Thymidylate kinase phosphorylates thymidine monophosphate, a step in supplying nucleotides for DNA synthesis. The target here was the enzyme from Actinomycetota, and the binder was a helical miniprotein of 79 residues. All structures and effects on binding came from computation, so they are plausible estimates rather than measurements.

Target sequence: MPGKFITFEGCEGSGKTTQAQLLTEHLLDEGKDAVLCRQPGGTPLGERIREILLDPKCSDMAPVVEALLFTADRAQQVIQVIRPALVEGRIVIADRFIDSSLAYQGVGRGCGLEAVKNLNEWACGDIEPDLTIFLDLKVRKGLSRVASRGLDRIEQESMEFHENVRHAYSMLMKIFPYRYVSVDALGTPQKVHARVLKHVKKIT

Starting binder sequence: MDALVLEFMELDFNEYSNEELFDLIIEMRAYRWFAQDKIDETKAKGNLSKEDKAYIKMKRREMDILVDLMAQARAAMKQ

The site was formed mostly by helices and loops of the target. It offered nonpolar surfaces around L53, L54, F70 and F161, basic side chains such as K16, R38, R50 and R96, and acidic ones such as E12, E66, E157 and E160. The binder laid its second helix across this site, with its first and third helices making contacts alongside.

The first design carried the swaps L24->M, F34->R and K59->E. Together they greatly decreased the binder's predicted affinity, and no reliable bound arrangement emerged. In the starting binder, L24 had rested against target E12, F34 had covered target E157, E160 and F161, and K59 had formed a salt bridge with target E157. Arginine removed an aromatic face, and glutamate put a negative charge where a positive one had been paired. Either could have been costly, but their effects could not be separated.

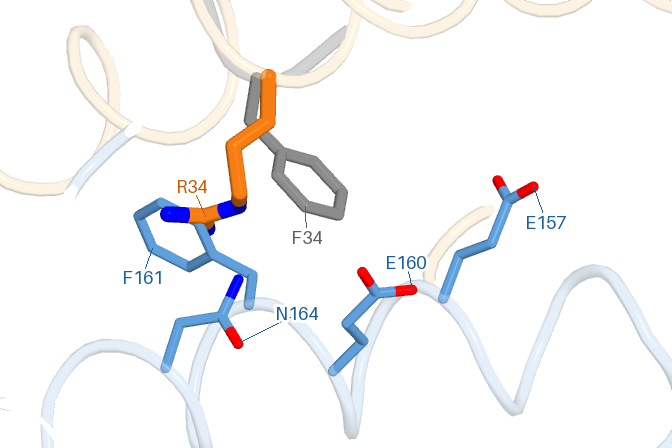
Binder F34->R, laid onto the earlier design's pose near target E157, E160, F161 and N164, with the old side chain gray, the new one orange and target residues blue. Each close-up shows one of several predicted models, with close polar atoms joined by dashes; the text counts only contacts that most of the models share.

The second design introduced A35->L, D37->W and V67->A into the starting binder. As a result, predicted affinity was gained, and this became the best design so far. Binder D37 had only grazed target R109, whereas the broad tryptophan ring lay against G108 and R109. Binder position 35 had no consistent partner before or after, and shortening V67 loosened its contact with target S59. Elsewhere, binder A30 and Y31 reached target Y104 and S158, while binder M58 left target I154. The tryptophan made the most visible new contact, but the gain belonged to the three swaps as a group, and all were carried forward.

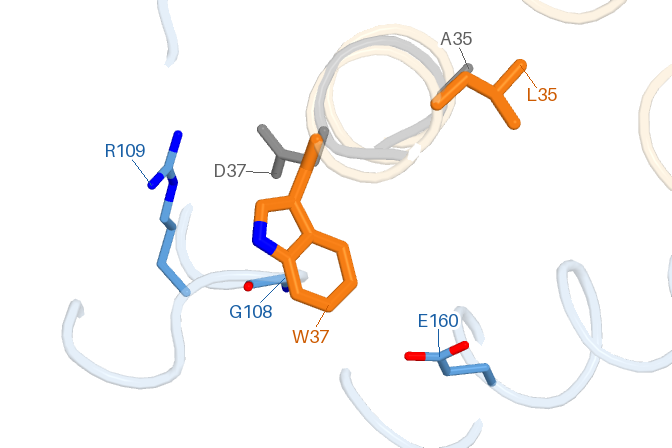
Binder D37->W and A35->L, with target G108, R109 and E160.

A design with E7->D, E19->Q and M70->N had much lower predicted affinity than the best design so far. Binder E19 had formed salt bridges with target R38 and R50. Neutral glutamine gave these up and instead hydrogen-bonded to the backbone of target Q39. Asparagine at binder position 70 lost the methionine's contact with target S59, while aspartate at position 7 found a salt bridge with target R145. The lost charge pairing at position 19 was a plausible cause, although no design tested that swap alone.

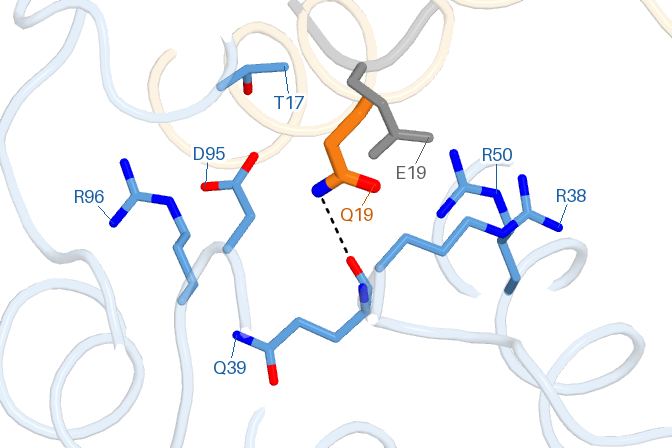
Binder E19->Q, with target T17, R38, Q39, R50, D95 and R96.

Within the binder, the R29->A swap sharply decreased predicted affinity and left the placement on the target uncertain. The arginine had hydrogen-bonded to the backbone of target L53, lain along M61 and formed a salt bridge with E66. Its long aliphatic stem and charged tip suited a spot that mixed nonpolar and polar partners. The methyl group of alanine could replace neither, which suggested that R29 was an anchor.

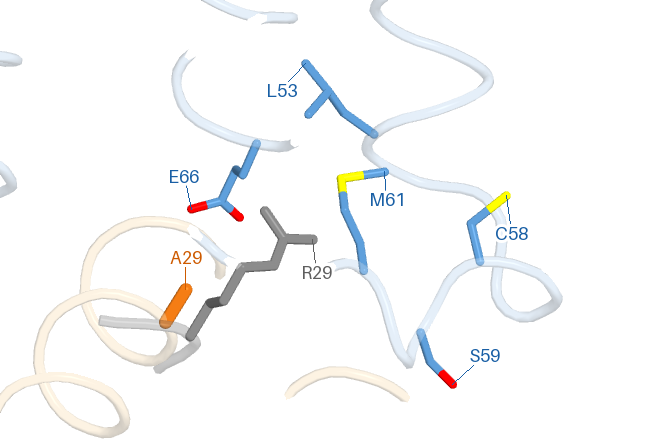
Binder R29->A, with target L53, C58, S59, M61 and E66.

With L4->V, some predicted affinity was lost. Leucine in the binder's first helix had reached the ring of target F161, but the shorter valine met S158 instead, and binder Y31 lost its own contact with S158. Nonpolar character alone was apparently insufficient, because the side chain also needed the length to reach its aromatic partner.

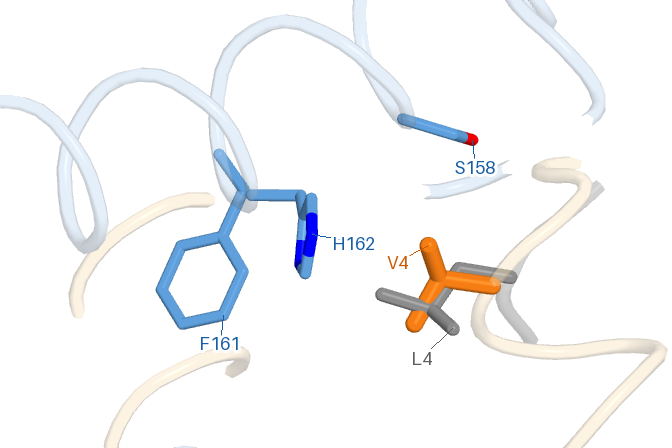
Binder L4->V, with target S158, F161 and H162.

For the Y55->E design, modelled affinity was lower than that of the best design so far. The binder's tyrosine had lain against target R153 and E157 and hydrogen-bonded to the latter. Glutamate made a salt bridge with R153 but no longer engaged E157, whose charge it shared. A new ion pair probably did not repay the loss of a ring that served both neighbors.

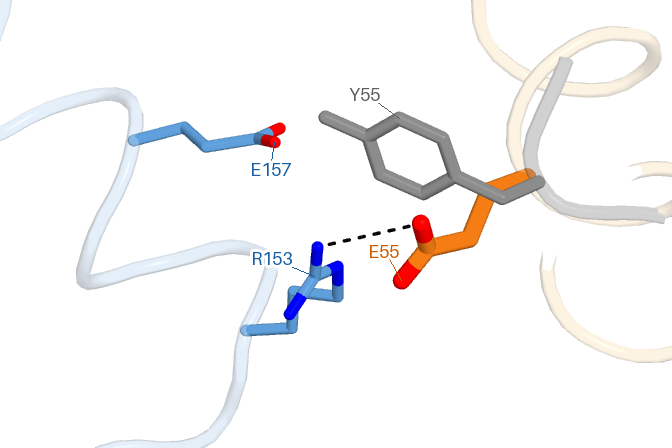
Binder Y55->E, with target R153 and E157.

The E7->Q swap in the binder greatly decreased its expected affinity, and the complex could no longer be modelled with confidence. In the best design so far, E7 only brushed target K141 and G142, so those contacts did not explain so large an effect. Its negative charge may have mattered near this basic stretch of the target, since it had paired with target R140 in the starting complex.

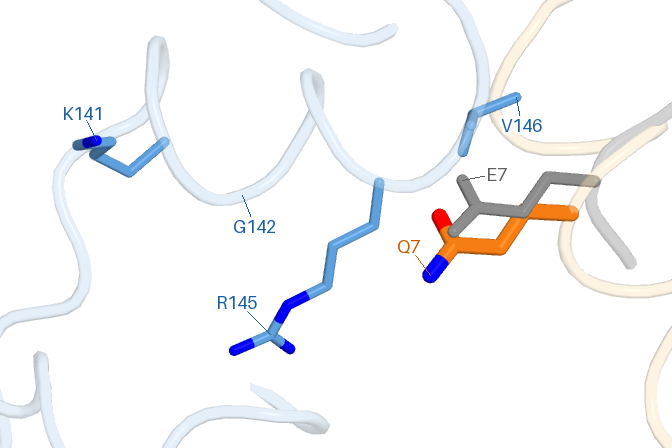
Binder E7->Q, with target K141, G142, R145 and V146.

The next design combined L6->I, E27->L and K59->R. As a result, much of the predicted affinity was lost, along with any dependable binding position. Binder L6 had had no regular target partner, E27 had rested on target F161, and K59 had paired with target E157. The swaps at positions 6 and 59 kept the chemical class, whereas leucine at 27 removed a charge. That made position 27 a suspect, though this design could not single it out.

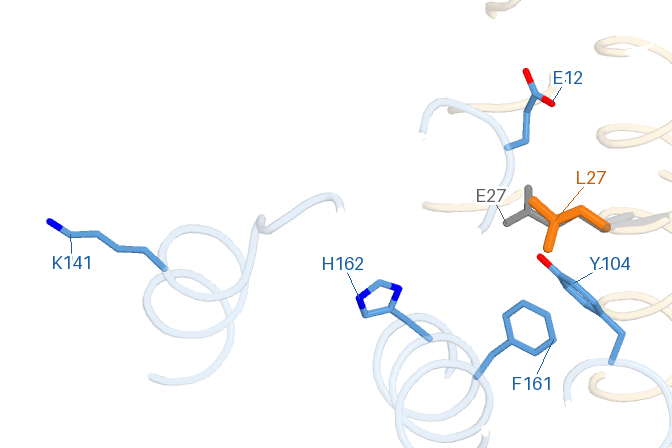
Binder E27->L, with target E12, Y104, K141, F161 and H162.

A design bearing L24->F, F34->M and D40->S showed lower computed affinity than the best design so far. The binder shifted on the target. Its position 24 moved from target E12 to L143 and A147, and methionine at 34 met target E155 and F161 but not E157 or E160. Binder position 40 stayed without a steady partner. New contacts formed along the binder's first helix, but L4 left target F161 and E19 lost its salt bridge with target R38. The shift seemed to have traded useful contacts for poorer ones, with no single swap clearly responsible.

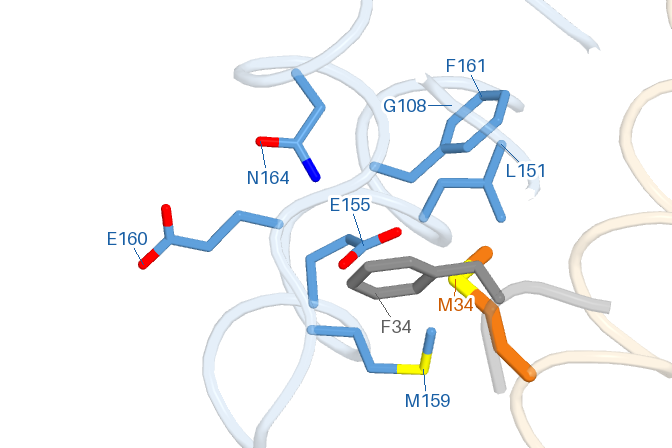
Binder F34->M, with target residues including E155, E160, F161 and N164.

The W37->N swap did not appreciably alter the binder's predicted affinity, and tryptophan was retained. Asparagine only skimmed target R109, giving up the ring's contact with G108 and R109, and binder A30 and Y31 drew away from target Y104 and S158. Because these losses cost so little, the tryptophan's contacts were unlikely to be the whole reason for the second design's gain.

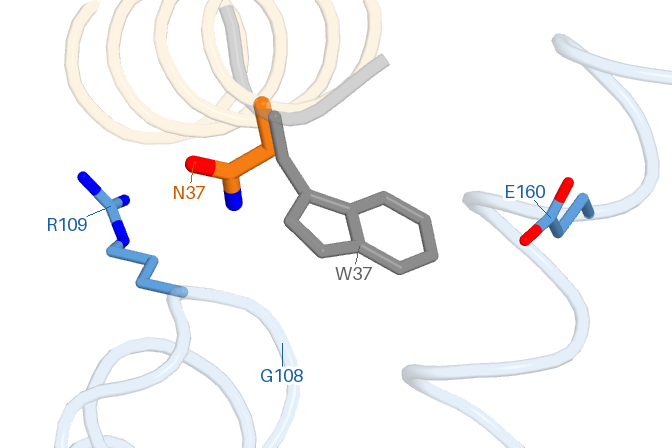
Binder W37->N, with target G108, R109 and E160.

As a result of F22->W, a great deal of predicted affinity was lost, and no convincing complex formed in the model. Binder F22 had sat in a pocket lined by target P40, R50, L53, L54, F70 and R96. Tryptophan is also aromatic, but it is larger and carries a polar ring NH. The pocket was presumably too close a fit to accept it.

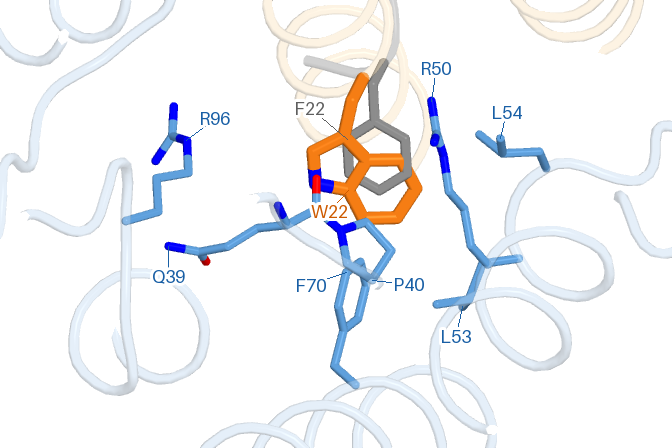
Binder F22->W, with target Q39, P40, R50, L53, L54, F70 and R96.

For a design with N18->I, E27->Q and R32->E, expected affinity was far lower than for the best design so far, and the bound position was unresolved. Binder N18 had been only lightly in touch with target R50, and E27 had lain against target F161. Binder R32 had hydrogen-bonded to the backbone of target S59 and formed a salt bridge with D60. Glutamate could supply neither interaction and would be expected to repel D60, but the accompanying swaps might have been just as damaging.

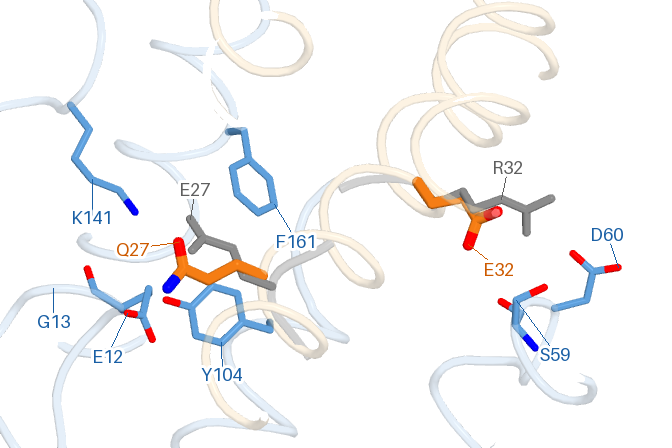
Binder E27->Q and R32->E, laid onto the earlier design's pose, with target residues including E12, S59, D60 and F161.

Within the binder, the E19->D swap left predicted affinity essentially unchanged, and it was not carried forward. The shorter aspartate lost contact with target T17 but kept the salt bridges with R38 and R50. Since the earlier glutamine had kept the length and lost those bridges, charge appeared to matter more than reach here.

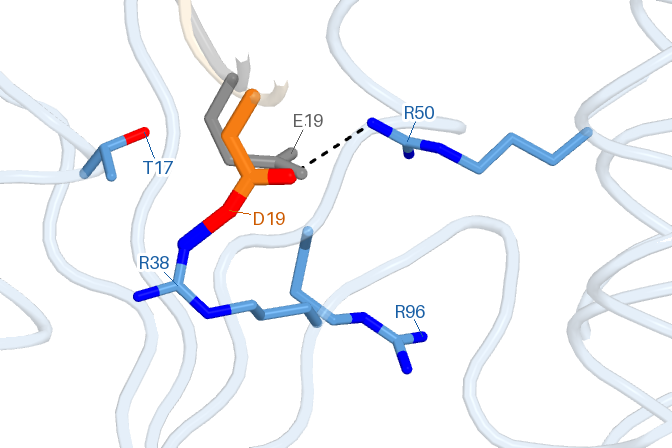
Binder E19->D, with target T17, R38, R50 and R96.

With E27->Q alone, predicted affinity fell steeply. The binder's glutamine lay against target E12 rather than F161, and binder L24 and A30 lost their contacts with target E12 and Y104. Removing an acid near the acidic E12 might have seemed helpful, and no lost salt bridge accounted for the result. The glutamate may have helped to seat the helix. This swap was also enough by itself to explain the drop in the earlier triple design that contained it.

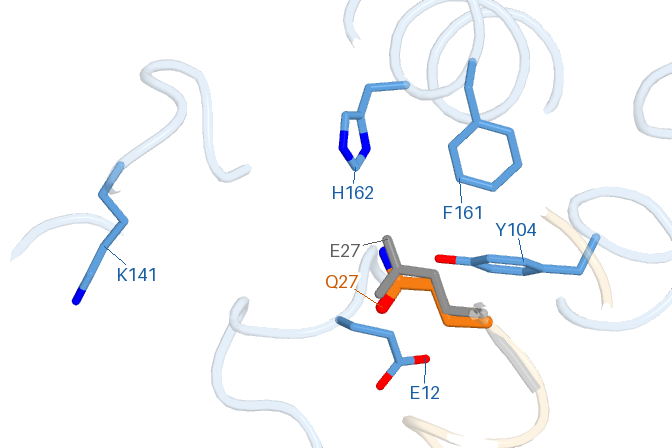
Binder E27->Q, with target E12, Y104, K141, F161 and H162.

The M77->F design had higher predicted affinity than the best design so far and replaced it. Near the binder's C terminus, both methionine and phenylalanine rested against target L54. With no new partner to explain the gain, a reasonable inference was that the broader, stiffer ring covered the leucine more effectively.

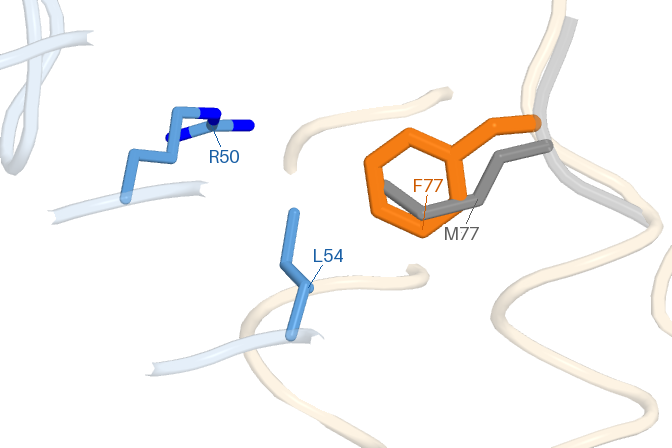
Binder M77->F, with target R50 and L54.

The best design overall thus carried A35->L, D37->W, V67->A and M77->F. Its predicted affinity was far higher than that of the starting binder, and its interface was modelled with confidence.

Final binder sequence: MDALVLEFMELDFNEYSNEELFDLIIEMRAYRWFLQWKIDETKAKGNLSKEDKAYIKMKRREMDILADLMAQARAAFKQ

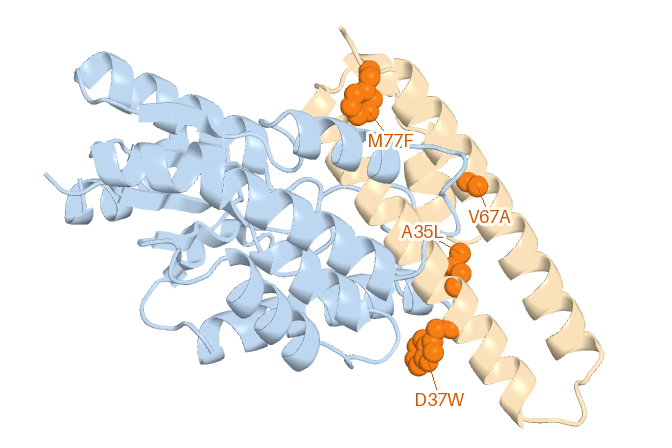
The whole final complex, with the target pale blue, the binder pale orange and the side chains that differ from the start shown as orange spheres.

For this target, the predictions favored a binder with a closely fitting phenylalanine at position 22, in the pocket around target L53, L54 and F70, and an arginine at 29 reaching target L53, M61 and E66. They also favored leucine at binder position 4 against target F161, tyrosine at 55 against target E157, phenylalanine at 77 against target L54, and glutamates at 7 and 27. Either acid served at binder position 19, opposite target R38 and R50, and position 37 accepted asparagine about as well as tryptophan. Support for binder F34, R32 and K59 was less direct, resting on their contacts and on combined swaps. The changes to avoid were enlarging binder F22, shortening R29 or L4, making Y55 acidic, and neutralizing E7 or E27.